# Fitting a minibinder to Streptomyces hemopexin

How can a small protein cover a surface that mixes oily side chains with charged ones and exposed backbone? Burying the oily groups is favorable, but each polar group covered along with them gives up water and needs a new partner. Here the surface belongs to hemopexin from Streptomyces, possibly a single domain of it, and the binder has 73 residues.

Target sequence: MATELQESFYRRIDAVLRSRDEGNIAWFFKDSQYVRYNVPDGKLVLGPKSIEGNWADLPDSFHRGIDAVAPHASNRNKVYLFKDDQYVRYDLDADRADSGYPLPIKGNWSLFN

Starting binder: MSISYEKAIQLHVKLTRAVKKIDNPEIPIFLKIQFAGDMESAEKFLEAIKEVKDKDPKAYEELKKVYDEAINQ

Here is the predicted structure of the unmutated complex.
């Protein structure tokens, strides 16, 4: 059963990641929480839930909020999460951050150098 | 114009951070959805930013500045 979000949740969303496997579905991140959302229907599929405990192996600072999320160019299971001066590559299939992260944005993303 | 996916990710990050700082409840989350969906085209990022111009000219100028600085690096 889908649950509708409070209107205030939508007004200041931190980041959005569209699902590559379910074209109508997106993750919306706000503060320390996230939802899965059916965009055409305007309805929740899941959440709100805390990032901590549900996005495994993220650094503590990411539990308090995410600045941006972007899909990997060629690997459908990989996404990048960005917070402050760091980023993490997250595996949606394994449901955990990849080992070796976080890494600094500077030095790895040239527009930030 | 077409930009590399790596550059598109970085532009997306910069614009997403800038949108978060805009104190206007009418700046819709669809900008962030469109930014996420249009990762391969600089023109599509600019088109999304232009949708803000009539509603919030100050926000438009801020987003445009971020876009221009990133594109010219």
């Amino acid at each position: 059963m889908a649950t509708e979000l409070q209107e205030s949740f939508y007004r200041r969303i931190d980041a959005v990641l569209r699902s590559r496997d379910e074209g109508n579905i997106a993750w919306f991140f706000k503060d320390s929480q996230y939802v899965r959302y059916n965009v055409p229907d305007g309805k929740l599929v899941l959440g709100p839930k805390s990032i901590e405990g549900n996005w495994a192996d993220l650094p503590d600072s990411f539990h308090r909020g995410i600045d941006a999320v972007a899909p990997h160019a060629s690997n459908r299971n990989k996404v990048y999460l960005f917070k402050d001066d760091q980023y993490v590559r997250y595996d949606l299939d394994a449901d955990r951050a990849d080992s070796g992260y976080p890494l600094p944005i500077k030095g790895n993303w040239s527009l930030f150098n | 114009m077409s930009i590399s996916y790596e550059k598109a990710i970085q532009l997306h990050v910069k614009l997403t951070r800038a949108v978060k700082k805009i104190d206007n409840p009418e700046i819709p989350i669809f900008l962030k959805i469109q930014f996420a969906g249009d990762m391969e085209s600089a023109e599509k990022f600019l088109e999304a930013i232009k949708e803000v111009k009539d509603k919030d000219p100050k926000a438009y100028e801020e987003l445009k500045k971020v876009y221009d600085e990133a594109i010219n690096q």

All structures and effects described here come from computation, not from experiment. Each design mutates the incumbent, the best binder so far, and is compared with it.

At the start, the binder's first helix runs from the target's P71, past F82, W109, L111 and F112, toward its acidic D67 and D14. Mutated positions always belong to the binder.

## The first helix and the aromatic patch

True or false: Q to Y at position 10 is expected to cost the binder some of its binding.

Prediction: False; it gains binding, and this design becomes the incumbent. In the first helix, Q10 lies against the target's W109, L111 and F112 and hydrogen bonds to the backbone of S110 and L111. The tyrosine gives up those bonds and touches just L111 and F112. A broad ring probably covers this oily pair better than an amide does.

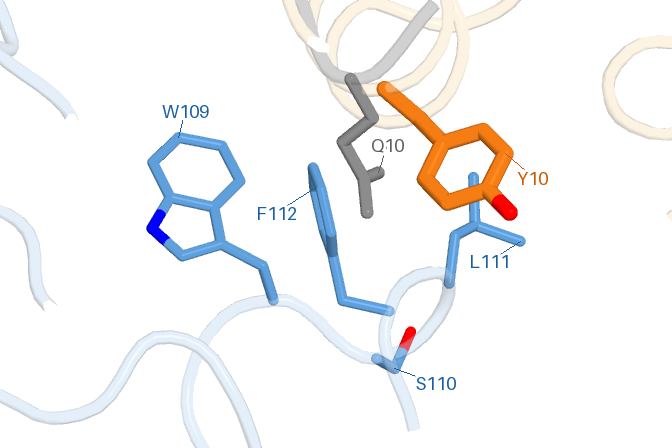
Q to Y at position 10 beside target W109, S110, L111 and F112, with the old side chain gray, the new one orange and the target's residues blue. In every panel, a dashed line is a polar contact in that particular model; some don't hold up in repeat predictions, and the text doesn't count them.

Suppose someone swapped in Y to I at position 5, V to L at 13, K to R at 20 and Q to W at 73. Would that be a predicted upgrade?

Prediction: No, a large downgrade. In the incumbent, Y5 hydrogen bonds to the target's backbone at P71 and A73, V13 sits against target A68, F82 and F112, and K20 pairs with target D67, while Q73 only grazes target L111. The variant cannot be placed reliably on the target, so its contacts are unknown and no single mutation can be blamed.

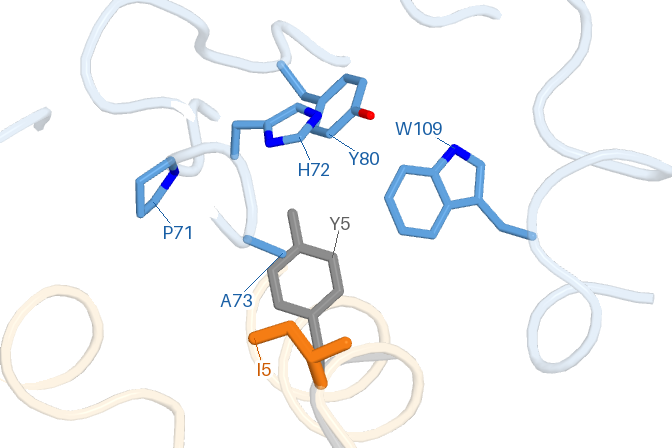
Y to I at position 5, with the variant laid onto the earlier pose, near target P71, H72, A73, Y80 and W109.

Does M to F at position 39 favor modelled binding or disfavor it?

Prediction: Neither, it seems, and the incumbent stays. The methionine, in a binder loop, has no lasting contact with the target, whereas the phenylalanine reaches target A70 and P71. That added contact apparently counts for little.

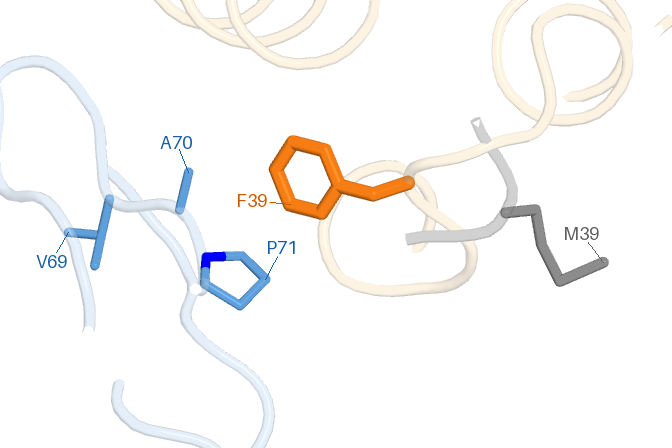
M to F at position 39, beside target V69, A70 and P71.

True or false: Y to F at position 10 would weaken predicted binding.

Prediction: False; binding is retained at about the same level, and the tyrosine stays. Both rings rest on the target's L111 and F112. Since they differ only by a hydroxyl, the ring seems to be the useful part.

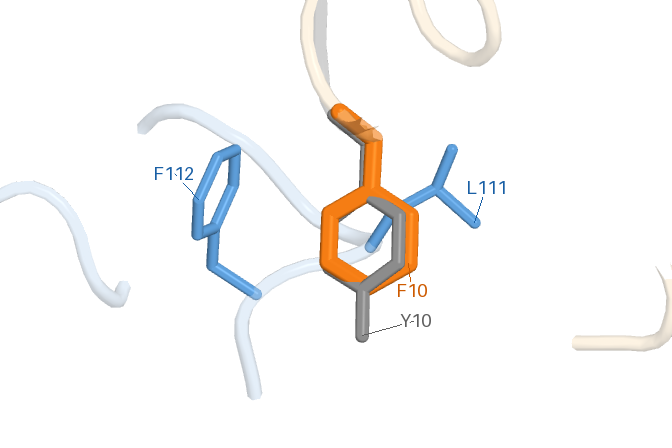
Y to F at position 10, beside target L111 and F112.

## The charged edge and the second helix

Suppose someone swapped in P to D at position 25. Would modelled binding improve?

Prediction: No, more of a wash, and it is not kept. The proline, in the second helix, brushes the target's R11 and R12. The aspartate lies against R11 and forms a salt bridge with R12. Elsewhere, binder I29 gains contacts and binder F30 leaves target V16. An exposed ion pair may earn little because both charges are already well hydrated.

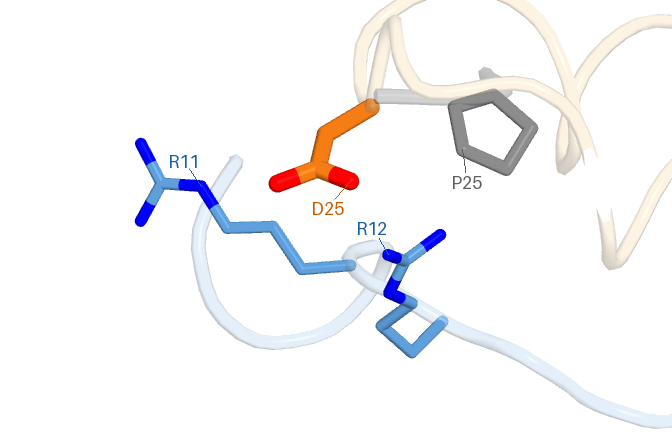
P to D at position 25, with the old binder laid onto the new pose, beside target R11 and R12.

Does K to F at position 20 help or hinder computed binding?

Prediction: It hinders it, so the lysine stays. This first-helix lysine touches the target's D14 and forms a salt bridge with D67. The phenylalanine spreads over target I13, D14, A15 and V16 but cannot pair with an acid. The pose shifts, gaining some second-helix contacts while binder I9 leaves target F82 and binder T16 leaves target A68. This acidic spot probably prefers a positive charge.

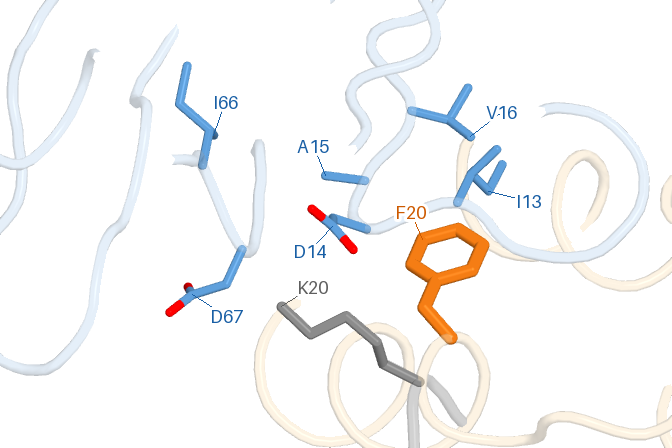
K to F at position 20, among target I13, D14, A15, V16 and D67.

True or false: combining I to V at position 9, H to N at 12, I to M at 29 and K to H at 32 is expected to cost binding.

Prediction: False; binding improves, and this design takes over as incumbent. In the first helix, V9 keeps the isoleucine's contacts with target F82 and W109 and adds A70, while N12 preserves the histidine's hydrogen bond to the backbone of target V69.

In the second helix, I29 and K32 have no consistent partners. Their replacements do: M29 nestles against the target's Y10, F28 and Y37, and H32 touches target I13 and V16 and hydrogen bonds to the I13 backbone. The pose shifts, bringing binder I33 onto target F28 and binder A36 onto target V16 and R18. Engaging the second helix plausibly explains the gain, though the credit belongs to the set.

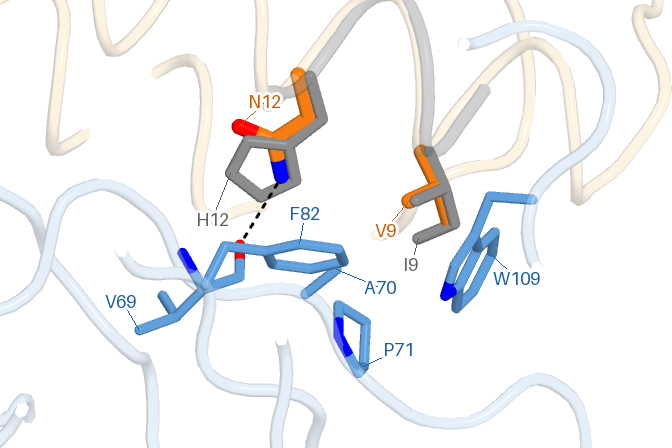
I to V at position 9 and H to N at position 12, near target V69, A70, F82 and W109.

Suppose someone swapped in P to G at position 28. Would that be an upgrade for predicted binding?

Prediction: Yes, an upgrade, and it becomes the incumbent. The proline, in the second helix, only skims target R11, and the glycine makes no regular contact. The gains lie nearby: binder K20 touches target D14, while the backbone of binder K21 hydrogen bonds to target R12 and binder D23 settles against it. Removing a rigid ring may let this stretch sit closer.

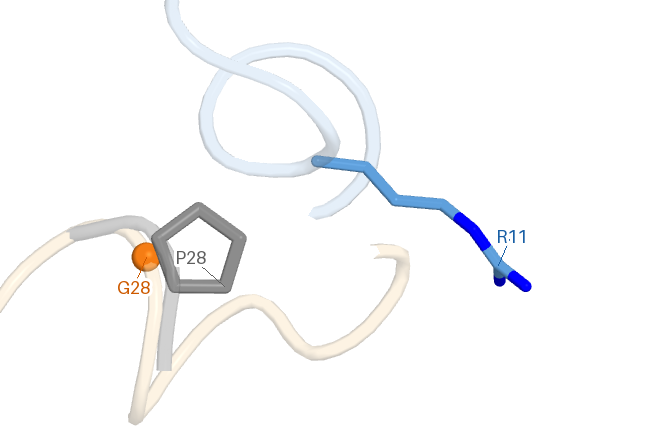
P to G at position 28, beside target R11.

## Along both helices

Does the combination of V to P at position 13, I to V at 33, A to F at 36 and Q to K at 73 favor modelled binding or disfavor it?

Prediction: It strongly disfavors it, and the incumbent stands. Unlike the valine, P13 misses target F82 and F112, keeping only A68. V33 loosens the isoleucine's hold on target F28 and V39, F36 keeps target R18 but loses V16, and K73 drops a hydrogen bond to the target's L111 backbone. A proline in mid-helix is a natural suspect, but its effect is not isolated.

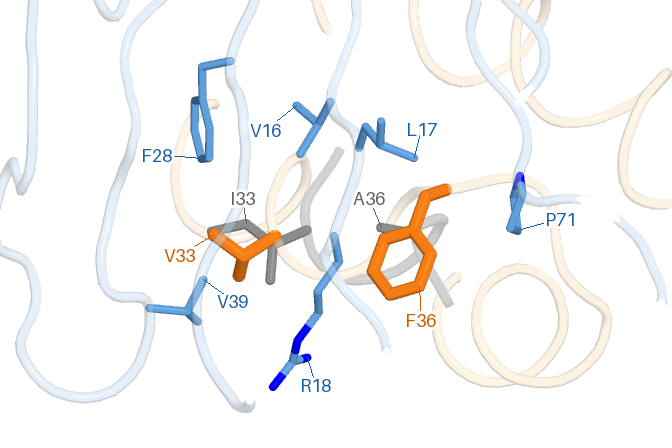
I to V at position 33 and A to F at position 36, near target V16, R18, F28 and V39.

True or false: E to D at position 6, V to A at 9, I to F at 22 and A to V at 36 would together lower computed binding.

Prediction: True, much binding is lost, and none is kept. Positions 6 and 22 stay marginal to the interface. The alanine at 9 retains target W109 but no longer reaches A70 or F82, and V36 keeps target V16 but loses R18. Binder D23 also loses its salt bridge to target R12. An underfilled pocket at position 9 may be part of the cost.

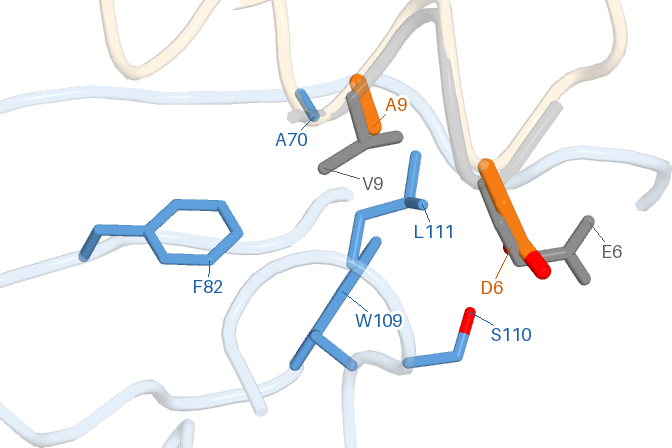
V to A at position 9 and E to D at position 6, near target A70, F82, W109 and L111.

Suppose someone swapped in Y to L at position 5, K to R at 7, V to I at 9 and I to T at 22. Is an upgrade expected?

Prediction: No, a steep downgrade, so the incumbent remains. Positions 7, 9 and 22 keep the same partners. The leucine at 5, however, touches only target A73, giving up the tyrosine's hydrogen bonds to the target backbone and its contacts with H72 and W109. That is the most visible loss, although the other mutations may contribute.

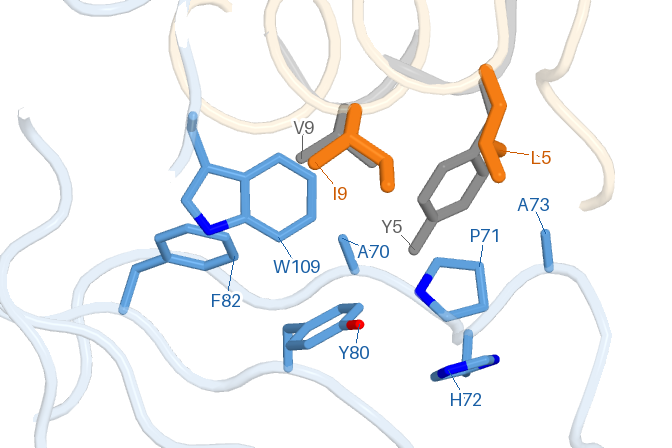
V to I at position 9 and Y to L at position 5, near target A70, P71, H72, A73, F82 and W109.

Does Y to R at position 10 favor predicted binding or disfavor it?

Prediction: It disfavors it heavily, and the tyrosine stays. The arginine still lies on the target's L111 and F112 and even adds a hydrogen bond to the L111 backbone. Like the original glutamine, it offers a polar bond where an aromatic ring appears to serve better, and its charge may be costly to cover.

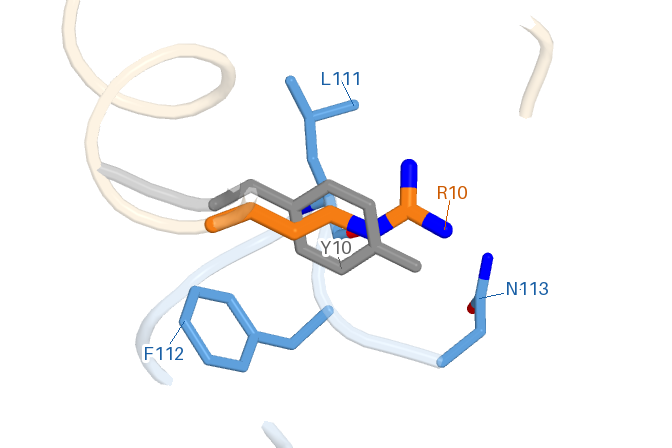
Y to R at position 10, beside target L111, F112 and N113.

True or false: H to Y at position 32 would cost the binder some modelled binding.

Prediction: True, and the loss is large, so the histidine stays. The tyrosine keeps the hydrogen bond to the target's I13 backbone and the contacts with I13 and V16, and adds D14. Elsewhere, binder N12 loses its bond to target V69, binder K20 leaves target D14, and binder D23 lies less snugly on target R12. The longer side chain may push its neighbors out of place.

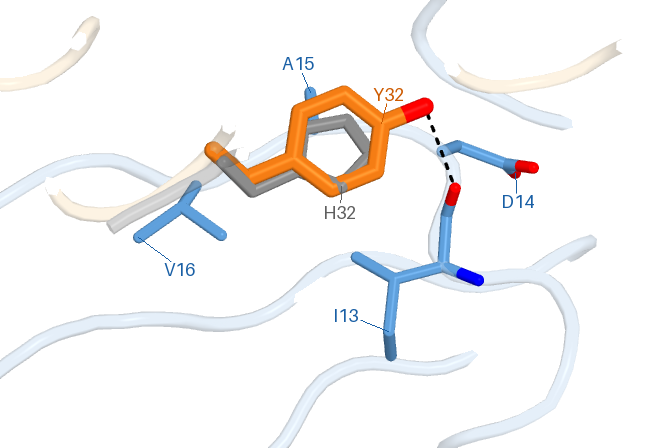
H to Y at position 32, beside target I13, D14, A15 and V16.

## The rim and the hydrophobic pockets

Suppose someone swapped in E to H at position 6. Would computed binding be upgraded?

Prediction: No, it comes out about even and is not adopted. The glutamate, early in the first helix, hardly meets target L111. The histidine rests on target W109 and S110 and hydrogen bonds to both the backbone and side chain of S110. These bonds may simply replace ones made with water.

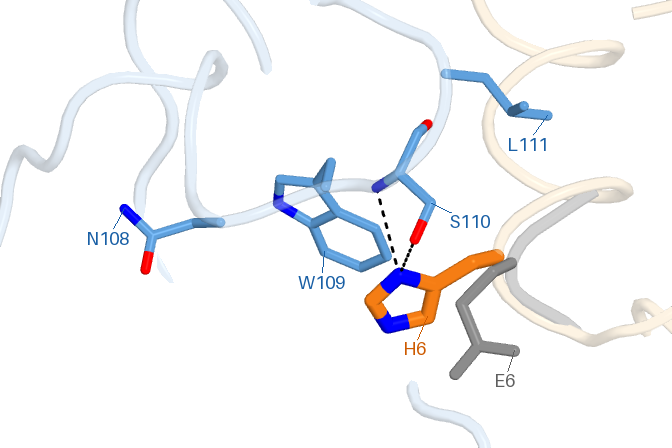
E to H at position 6, near target N108, W109, S110 and L111.

Does G to L at position 37 help or hurt predicted binding?

Prediction: It hurts, and the glycine stays. This loop residue goes from a faint touch on the target's R18 to firm contact, which does not explain the loss. Perhaps the loop needs a backbone shape that glycine adopts more easily.

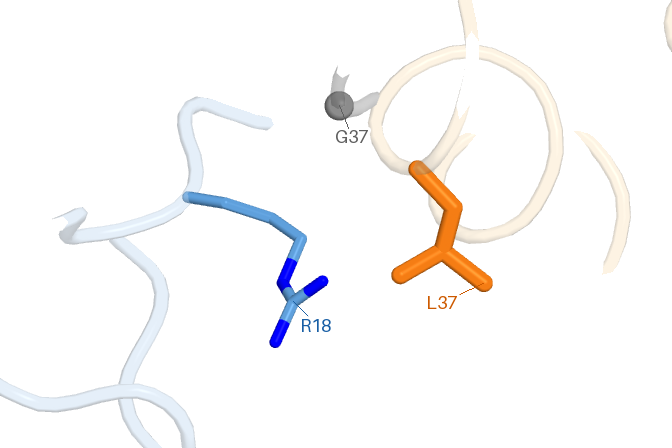
G to L at position 37, beside target R18.

True or false: Y to F at position 5 is expected to weaken binding.

Prediction: True, binding is lost, so the tyrosine is retained. The phenylalanine still lies against target H72, A73 and W109 and adds Y80, but the hydrogen bonds to the backbone of P71 and A73 vanish. The hydroxyl that seems dispensable at binder position 10 appears to matter here, where it has partners.

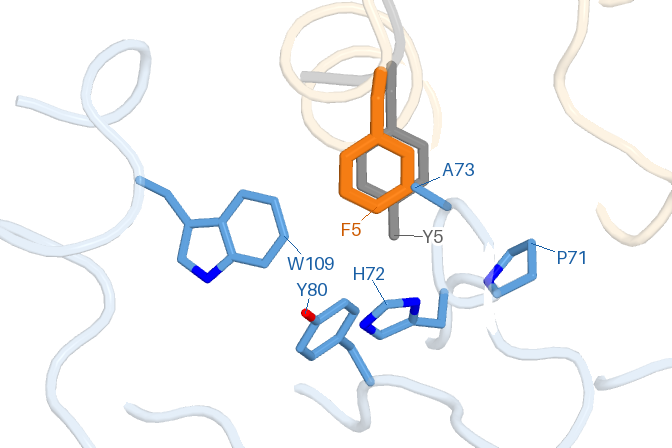
Y to F at position 5, among target P71, H72, A73, Y80 and W109.

Suppose someone swapped in M to S at position 29. Would that raise modelled binding?

Prediction: No, a downgrade, and the methionine stays. It lies against the target's aromatic Y10, F28 and Y37, whereas the serine loses Y37 and only brushes Y10, I13 and F28. A short polar side chain probably leaves this pocket unfilled.

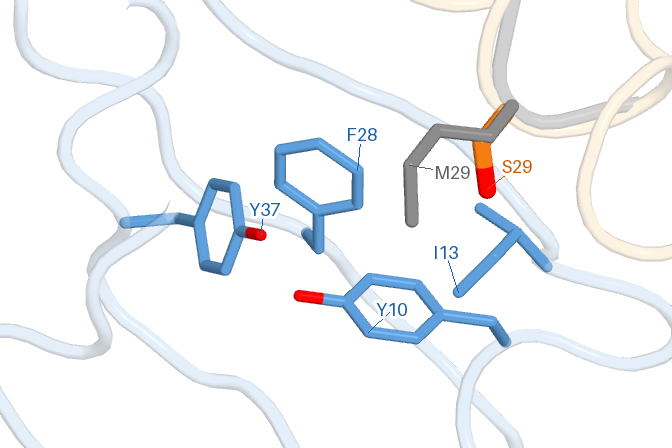
M to S at position 29, near target Y10, I13, F28 and Y37.

Do V to A at position 9, V to I at 13, R to E at 17 and M to A at 29 together favor computed binding or disfavor it?

Prediction: They disfavor it sharply, leaving the incumbent in place. I13 keeps the valine's partners, but A9 loses target A70 and F82, and A29 withdraws from the aromatic pocket. The arginine at 17 forms a salt bridge with target D67 and a hydrogen bond to the D84 backbone; the glutamate makes neither and is probably repelled. These losses cannot be weighed separately.

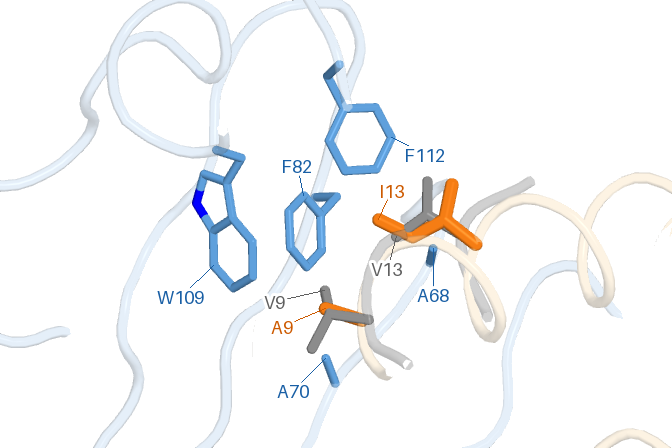
V to I at position 13 and V to A at position 9, near target A68, A70, F82, W109 and F112.

## The whole interface

The best design overall is the one that introduces G at position 28, and it also carries V9, Y10, N12, M29 and H32. It is predicted to bind far better than the starting binder, with a confidently modelled interface.

Final binder: MSISYEKAVYLNVKLTRAVKKIDNPEIGMFLHIQFAGDMESAEKFLEAIKEVKDKDPKAYEELKKVYDEAINQ

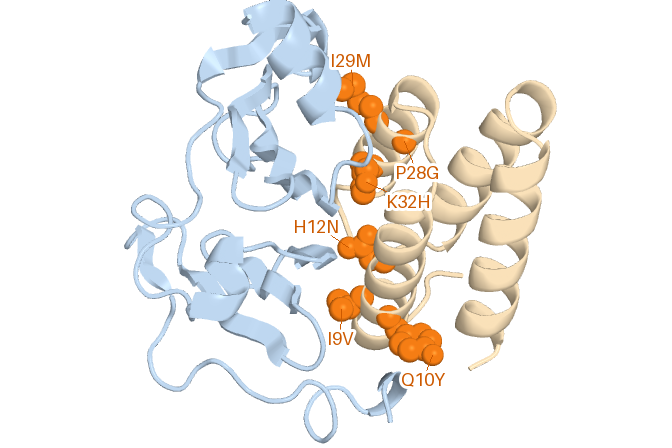
The final complex, with the target pale blue, the binder pale orange and side chains that differ from the start shown as orange spheres.

On the first helix, the predictions favor tyrosine at position 5, bonded to the target's backbone, and an aromatic ring at 10, over target L111 and F112. Valines at 9 and 13 cover the patch around target F82, and N12 bonds to the target's V69 backbone, though these are never varied alone. Positive charge suits the acidic edge, where binder R17 meets target D67 and binder K20 ends up paired with target D14 and D31.

On the second helix, they favor a long hydrophobic side chain such as methionine at 29, histidine at 32 and glycine at 28, with glycine also in the loop at 37. Extra contacts at 6, 25 and 39 bring no clear predicted gain. The predictions argue against removing the hydroxyl at 5, placing arginine at 10, trading the charge at 20 for a ring, shrinking 29, or adding bulk at 32 and 37.